# Varying a nanobody against a Dyella carboxypeptidase-like regulatory domain

The target was a carboxypeptidase-like regulatory domain-containing protein from an unclassified Dyella.

Target sequence: MKSLLLIAAAVLLTTPAMAGESTGYIYGYADPSAQIVVVNEDTSAVIGVVAKPDGTYRADDLAPGHYAITEAGEHHAQRHLSVNAGKGSNVDLAGHKG

Starting nanobody, numbered sequentially along the chain: QVQLQESGGGTVQPGGSLKLSCSAAPESISSIFLMGWFRQAPGQEREFVAGIFSVIDLTYYADSVKGRFTISRDNAMNAVYLQMNSVKAEDTAVYYCAAKPWGEKGTLTEGYHYWGQGTQVTVSS

This is the structural model for those sequences.
């Protein structure tokens, strides 16, 4: 009984999270309902996403690589980051001005 | 549904300039994610020339036109432009305006959904 619990705990501790293993995501806060442009600098892949009215946003299913992310509107600077497989990258865009 | 109409094509001397226009209807270009210009010479595949995002001031160019061509937009006029300067014989082609709506996947050069009918540019002395 105790050995079964140890085996289950070891399996949970040693099993990597497999969801999204080939892709990552970007998330954070932007201005409410803001339009956001995401560009993969390595492949030229592009995606547009829209923040929710509460300002939260998420760009899913991103191949690992180097990304540029920009909130639409005046004086918003482009931000740069790496995306890693199976991981989220936090970028807060709200109130960031170039 | 968006319909794209190119205009401004014609004959131009080497080293000269020409400006192409693309109008969009009935939808505003502000509701489109990415606009682009492509070109196709006889016997060649269609190639990307330039692209511009509808909501940010970011443009992209094929290496063959960098420094000579400028893409721009006027959201109030619902138009996208291609200013062609220092033109060369190799720029002779049919030029197409193309659009990628929000929510569609693709790259800066691929996955454009809407296409115009094209306008001919001929560079000749």
């Amino acid at each position: 009984m105790k050995s079964l619990l140890l085996i289950a705990a070891a399996v949970l501790l040693t099993t990597p999270a497999m969801a999204g293993e080939s892709t990552g995501y970007i998330y954070g806060y932007a201005d409410p309902s803001a339009q956001i442009v995401v560009v993969n600098e390595d492949t030229s892949a592009v995606i547009g996403v829209v923040a929710k009215p509460d300002g939260t946003y998420r760009a899913d299913d991103l191949a690992p690589g180097h990304y540029a992310i920009t909130e639409a509107g005046e004086h918003h600077a482009q931000r740069h980051l790496s995306v890693n497989a199976g991981k989220g990258s936090n970028v807060d865009l709200a109130g960031h001005k170039g | 549904q968006v319909q794209l109409q190119e205009s401004g094509g014609g004959t131009v001397q080497p080293g000269g300039s020409l400006k192409l226009s693309c109008s969009a209807a009935p939808e505003s270009i502000s509701s489109i994610f990415l606009m682009g210009w492509f070109r196709q010479a006889p016997g060649q595949e269609r190639e990307f020339v330039a692209g511009i995002f509808s909501v940010i001031d970011l443009t992209y160019y094929a290496d063959s036109v960098k420094g000579r061509f400028t893409i721009s937009r006027d959201n109030a006029m619902n138009a996208v432009y291609l200013q062609m300067n220092s033109v060369k014989a190799e720029d002779t082609a049919v030029y197409y305006c193309a659009a990628k709506p929000w929510g569609e996947k693709g790259t800066l050069t691929e996955g454009y959904h809407y296409w115009g009918q094209g306008t001919q540019v001929t560079v000749s002395s």

All structures and binding effects here were predicted from modelled interfaces, and none was measured.

## G106L

The binder's Gly106, in CDR3, formed a backbone-to-backbone hydrogen bond with the target's Val46. G106L was expected to weaken binding greatly, so the starting design remained the running best. The variant could not be placed reliably on the target. Glycine probably allowed a close approach or a backbone shape that leucine could not.

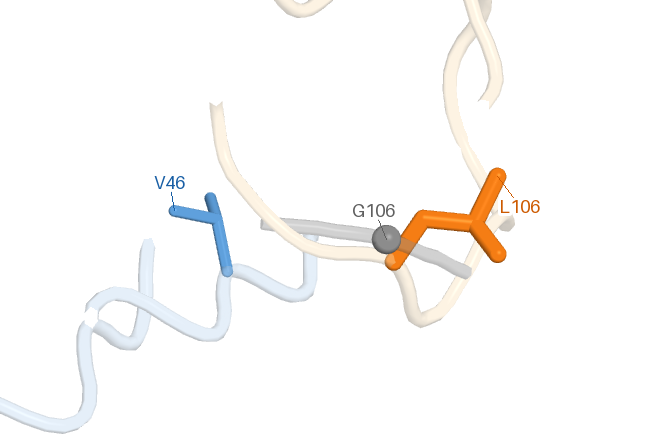
G106L beside the target's Val46, with the old side chain gray, the new one orange and target residues blue. Dashes in these pictures mark polar contacts in a single prediction; only those that persist from model to model count as bonds in the text.

## Y60V

Tyr60, in the binder's CDR2, only grazed the target's Val39. After Y60V, the predicted affinity was lower. Valine made no lasting contact with the target. The lost contact was marginal, so the ring may also have supported neighbouring binder residues.

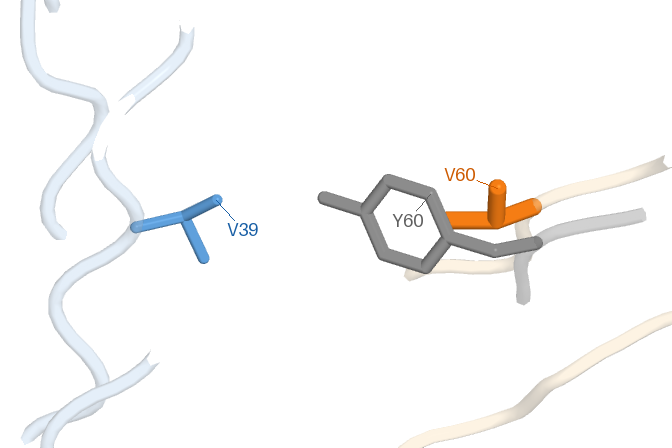
Y60V near the target's Val39.

## S30Q + F33K + G106S + L108I

In CDR1, Ser30 brushed the target's Gln35, while Phe33 covered its Val37, Val46, Ile47 and Gly48. In CDR3, Gly106 bonded to target Val46, and Leu108 lay against Ser44 and Val46, with a backbone hydrogen bond to Ser44. With these replacements, the binder's modelled hold loosened sharply, and no dependable pose emerged. A charge on the hydrophobic patch and the loss of glycine were both plausible causes.

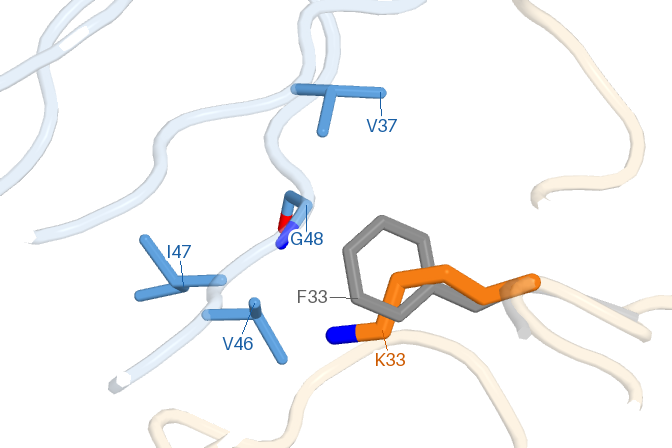
F33K, overlaid on the earlier pose, with target Val37, Val46, Ile47 and Gly48.

## F53W

Phe53, in CDR2, rested on the target's Val37, Val39 and Val46. For F53W, the computed affinity worsened greatly, and the binder's position became uncertain. The larger indole ring probably did not fit against these valines.

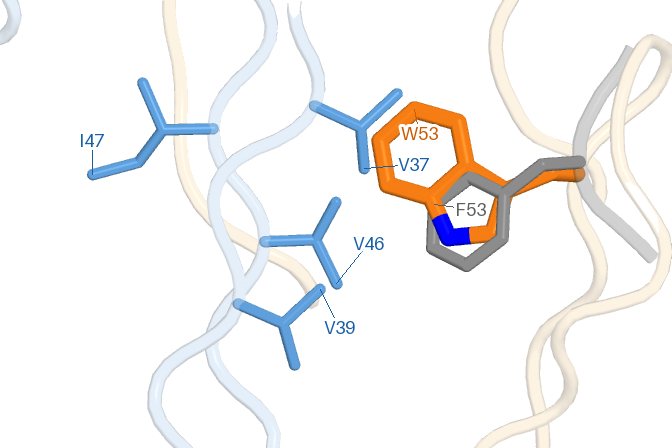
F53W with target Val37, Val39, Val46 and Ile47.

## V55H + I56F + T107D + L108T

Val55 touched the target's Ala72, and Ile56 its Val37, Thr70 and Ala72. Thr107 lay against target Ser44 and Ala45, next to Leu108 on Ser44 and Val46. The combination was expected to weaken binding severely, and it gave no convincing complex. Added bulk in CDR2 or added polarity in CDR3 could have been responsible.

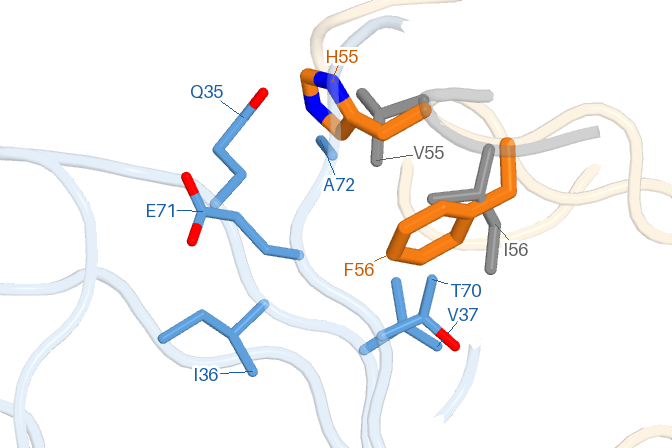
I56F + V55H, overlaid on the earlier pose, near target Val37, Thr70 and Ala72.

## V55N

Val55 made a small nonpolar contact with the target's Ala72. After V55N, the predicted affinity was much lower. Yet asparagine hydrogen-bonded to target Gln35, its backbone bonded to that of Gly73, and the binder's Ile56 reached target Glu71. These gains did not explain the result. Exposed hydrogen bonds compete with water and may have been worth less than the valine's fit.

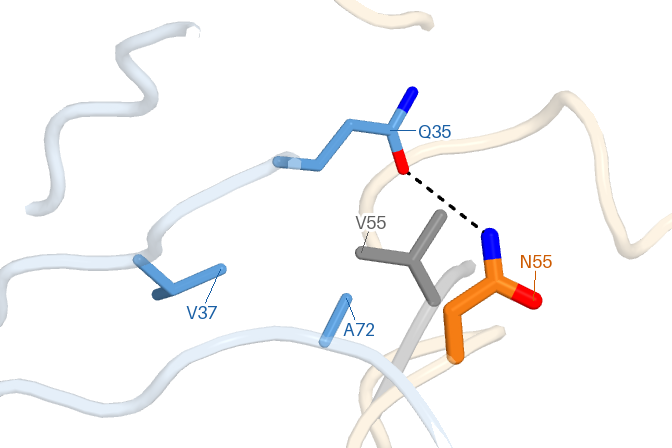
V55N with target Gln35, Val37 and Ala72.

## F33Y + I56S + Y60F + L108F

Phe33, Ile56 and Leu108 all sat against the target's exposed valines, Val37 or Val46, while Tyr60 skimmed its Val39. With these replacements, the predicted hold loosened greatly, and the binder found no reliable placement. Serine may have left a gap, or the added hydroxyl at 33 or ring at 108 may have crowded the surface.

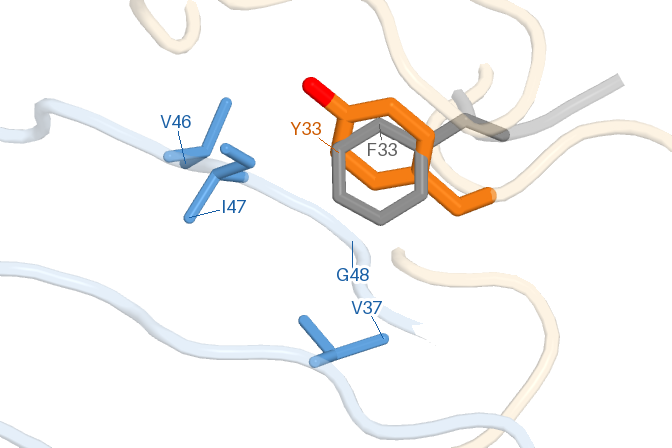
F33Y with target Val37, Val46, Ile47 and Gly48.

## E104R

Glu104, in CDR3, had no persistent contact with the target. For E104R, the computed affinity was roughly maintained, and the replacement was not kept. Arginine made no stable contact either, which suggested that the charge mattered little in this background.

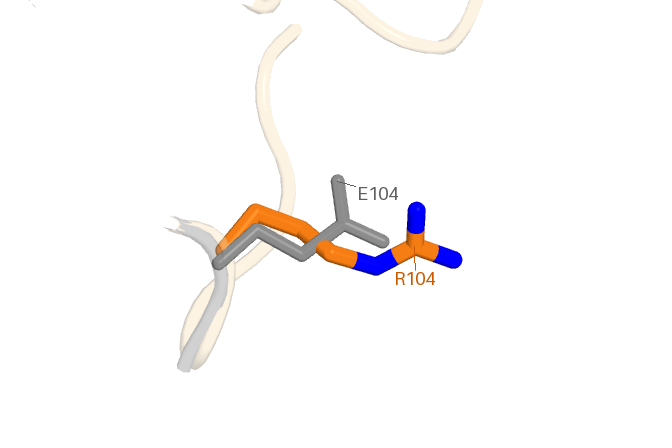
E104R, with no target residue close enough to draw.

## F33I + V55Q + K100F + T107Y

Phe33 spanned the target's Val37 and Val46 through Gly48. Val55 met target Ala72, Lys100 leaned on Val46, and Thr107 touched Ser44 and Ala45. This variant was expected to weaken binding.

Ile33 kept only target Val37. Gln55 retained Ala72 and added a backbone bond to Gly73, Phe100 stayed on Val46, Tyr107 extended to Thr43, and the binder's Trp102 gained Val37. Reduced coverage at 33 or polarity at 55 may have outweighed these additions.

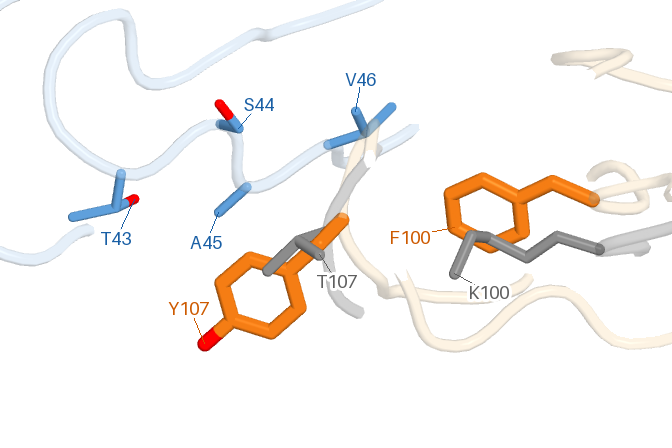
T107Y + K100F with target Thr43, Ser44, Ala45 and Val46.

## F33L + K100I + P101V + L108I

Phe33 covered the target's central hydrophobic patch, Lys100 touched its Val46, and Pro101 had no regular contact. Leu108 engaged target Ser44 and Val46. After these replacements, the predicted affinity was higher, and the variant became the running best.

Leu33 contacted target Val37 and Gly48, Ile100 only brushed Val46, and Val101 stayed clear of the target. Ile108 preserved the leucine's contacts, including the backbone bond, and the binder's Trp102 gained target Ile36. Aliphatic side chains may have let the loops settle better, but no single replacement could be credited.

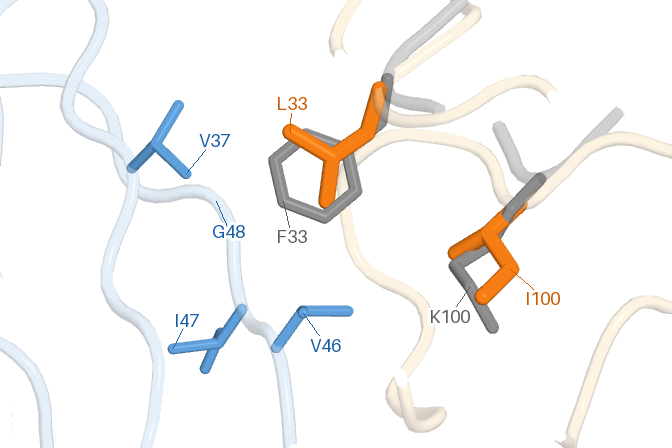
F33L + K100I with target Val37, Val46, Ile47 and Gly48.

## L34Y + V55K + W102T + G106S

Leu34 and Gly106 both met the target's Val46, and Val55 its Ala72. Trp102 stretched across target Gln35, Ile36, Gly48 and Val49. With this set, the modelled hold loosened drastically, leaving no trustworthy pose. Threonine could hardly have covered the tryptophan's area, although the other replacements may also have hurt.

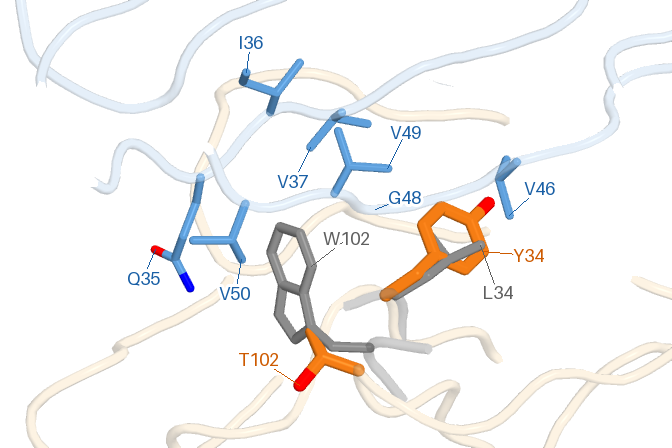
W102T + L34Y, overlaid on the earlier pose, near target Gln35, Ile36, Val46, Gly48 and Val49.

## G103R

Gly103 lay just within reach of the target's Gly48. For G103R, the computed affinity worsened greatly, and the complex was poorly defined. So light a contact suggested that glycine mattered for the shape of CDR3, perhaps by adopting backbone angles unfavorable to arginine.

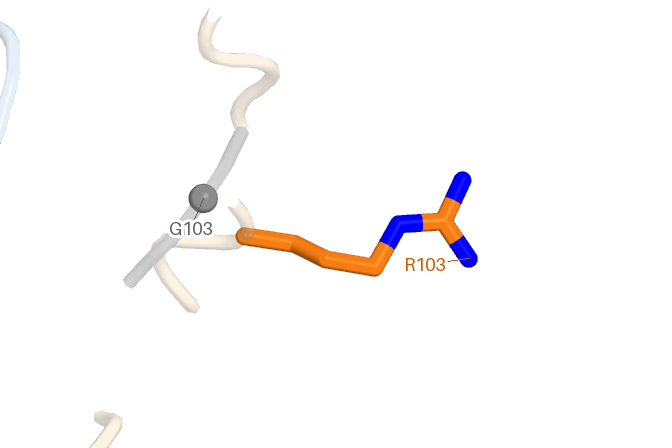
G103R, overlaid on the earlier pose, with no target residue close enough to draw.

## T107N

Thr107 rested against the target's Ser44 and Ala45. T107N was expected to improve binding, and it joined the running best.

Asparagine gave up Ala45, kept Ser44 and hydrogen-bonded to the backbone of target Thr43. The binder's Gly103 also gained a backbone bond with target Gly48, and Lys105 bonded to the backbone of target Asp61. The amide seemed to anchor CDR3 so that more of the loop lined up with the target.

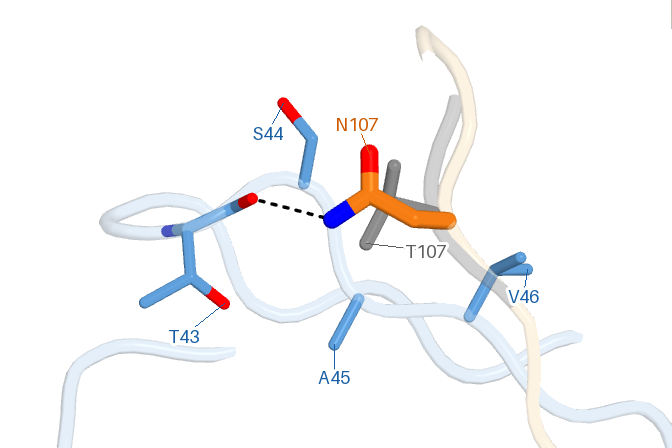
T107N with target Thr43, Ser44, Ala45 and Val46.

## V55Q + K105H + G106V + I108F

Val55 touched the target's Ala72, Lys105 bonded to its Asp61, and Gly106 paired with its Val46. Ile108 contacted target Val39, Ser44 and Val46. After these replacements, the predicted affinity was far lower, with no settled binding mode. A branched side chain at 106 probably disturbed the backbone pairing, though it was not tested alone.

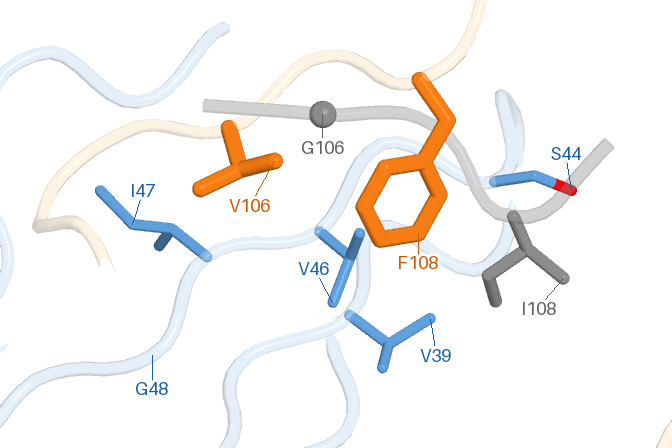
I108F + G106V, overlaid on the earlier pose, near target Val39, Ser44 and Val46.

## E104R in the updated background

Glu104 now grazed the target's Val46 and Ile47. With E104R, the predicted hold tightened, and this variant became the running best.

Arginine made the same faint contacts, while the binder's Ile108 lost its packing against target Ser44 but kept the backbone bond. The contacts did not explain the gain. Longer-range attraction to target Asp60 and Asp61 was one possibility, if the changes since the earlier neutral result had repositioned the loop.

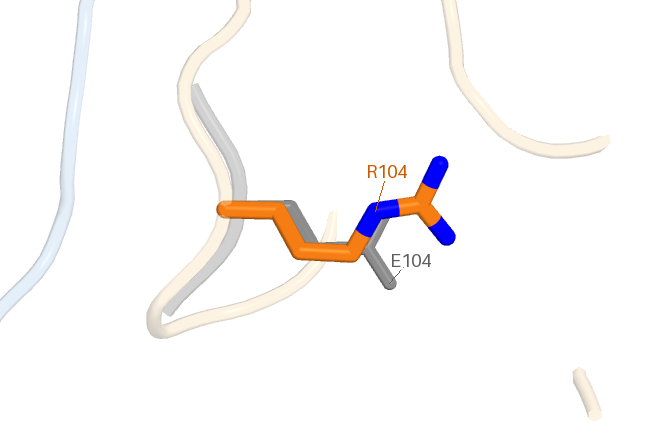
E104R, again with no target residue near enough to draw.

## L34A + I56P + R104V + N107F

Leu34 and Arg104 lightly touched the target's Val46, with Arg104 also near Ile47. Ile56 sat on target Val37, Thr70 and Ala72, and Asn107 bonded to Thr43. For this combination, the computed affinity worsened severely, and no credible pose was found. Proline may have distorted CDR2, and phenylalanine could not supply the amide's hydrogen bond.

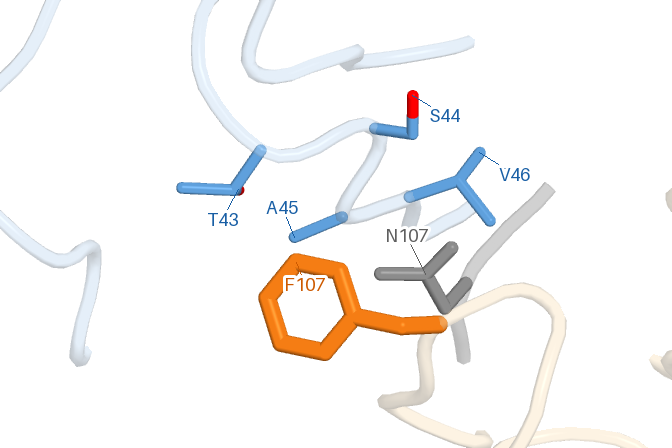
N107F, overlaid on the earlier pose, with target Thr43, Ser44, Ala45 and Val46.

## N107T

Asn107 bonded to the backbone of the target's Thr43 and touched its Ser44. N107T was expected to weaken binding, so asparagine stayed.

Threonine returned to target Ser44 and Ala45 without the Thr43 bond. The binder's Ile108 regained packing with Ser44 but lost Val39, and Lys105 no longer nestled against target Asp61. This reversal supported the idea that asparagine helped position its neighbours.

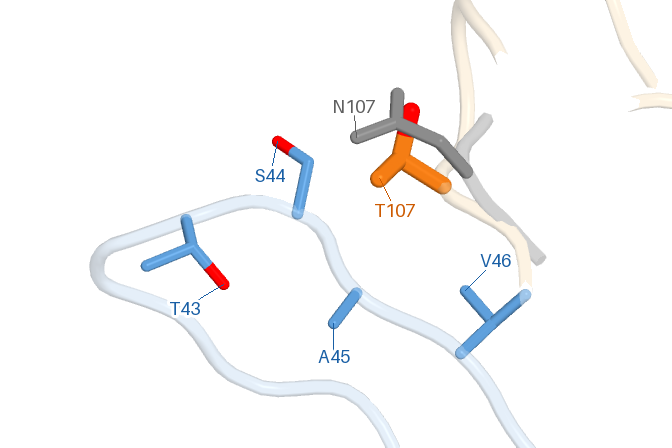
N107T, with the old binder overlaid on the new pose, near target Thr43, Ser44, Ala45 and Val46.

## F53L + G103F + I108V + T109L

Phe53 lay on the target's Val37 and Val46, and Gly103 bonded to its Gly48. Ile108 contacted target Val39 and Val46 and bonded to Ser44, which Thr109 skimmed. After these replacements, the predicted affinity was much lower, and the pose was unresolved. Losing Gly103 might have been enough, and the smaller residues at 53 and 108 may have left gaps.

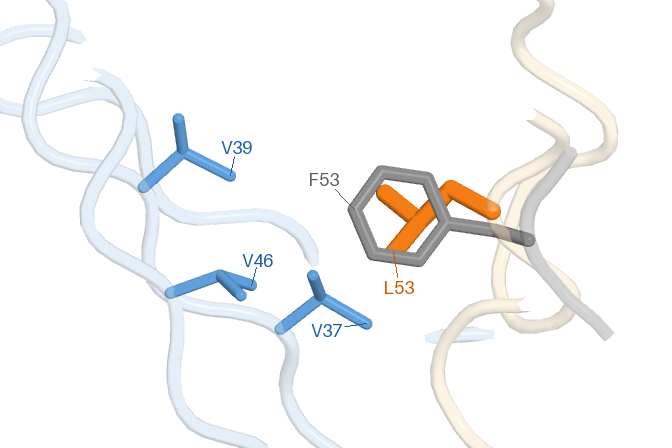
F53L, overlaid on the earlier pose, with target Val37, Val39 and Val46.

## L33K + L34S + G103Y + R104N

Leu33 covered the target's Val37, Ile47 and Gly48, Leu34 and Arg104 brushed its Val46, and Gly103 paired with its Gly48. With this set, the modelled hold loosened greatly, and the binder could not be positioned with confidence. Lysine at 33 and a side chain at 103 had each appeared in poor variants before, making both likely contributors.

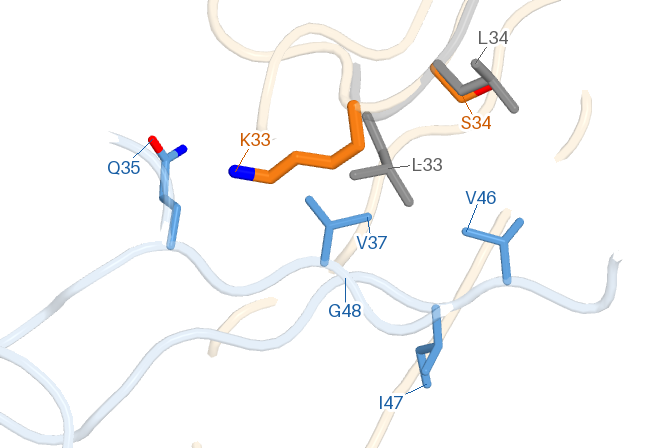
L33K + L34S, overlaid on the earlier pose, near target Val37, Val46, Ile47 and Gly48.

## The best design and what the target wants

The best design carried F33L + K100I + P101V + E104R + T107N + L108I. It was predicted to bind far better than the start, with a confidently modelled interface.

Final sequence: QVQLQESGGGTVQPGGSLKLSCSAAPESISSILLMGWFRQAPGQEREFVAGIFSVIDLTYYADSVKGRFTISRDNAMNAVYLQMNSVKAEDTAVYYCAAIVWGRKGNITEGYHYWGQGTQVTVSS

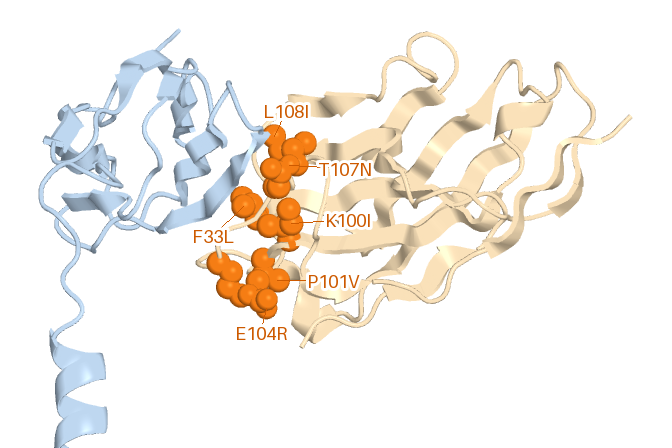
The final complex, with the target pale blue, the binder pale orange and side chains differing from the start as orange spheres.

The predictions favored closely fitting hydrophobic side chains over the target's Val37, Val39, Val46 and Ile47. The binder's Leu33, Phe53, Ile100 and Ile108 supplied them, although the replacements at 33, 100 and 108 succeeded only as part of a group. Val55 and Ile56 extended the nonpolar contact to target Ala72, and Trp102 provided a broad ring across target Gln35, Ile36, Gly48 and Val49.

They also favored a CDR3 that hydrogen-bonded to the target's backbone. Gly103, Gly106 and Ile108 used their own backbones to pair with target Gly48, Val46 and Ser44. Asn107 offered a short amide to target Thr43, and Lys105 reached target Asp61. Arginine at 104 helped only in the later background.

The changes to avoid, on these predictions, were any tested side chain at 103 or 106, tryptophan at 53, a polar residue at 55 and valine in place of Tyr60. Lysine at 33 and phenylalanine at 108 were also suspect, though seen only in combinations. Extra contacts did not by themselves raise the predicted affinity.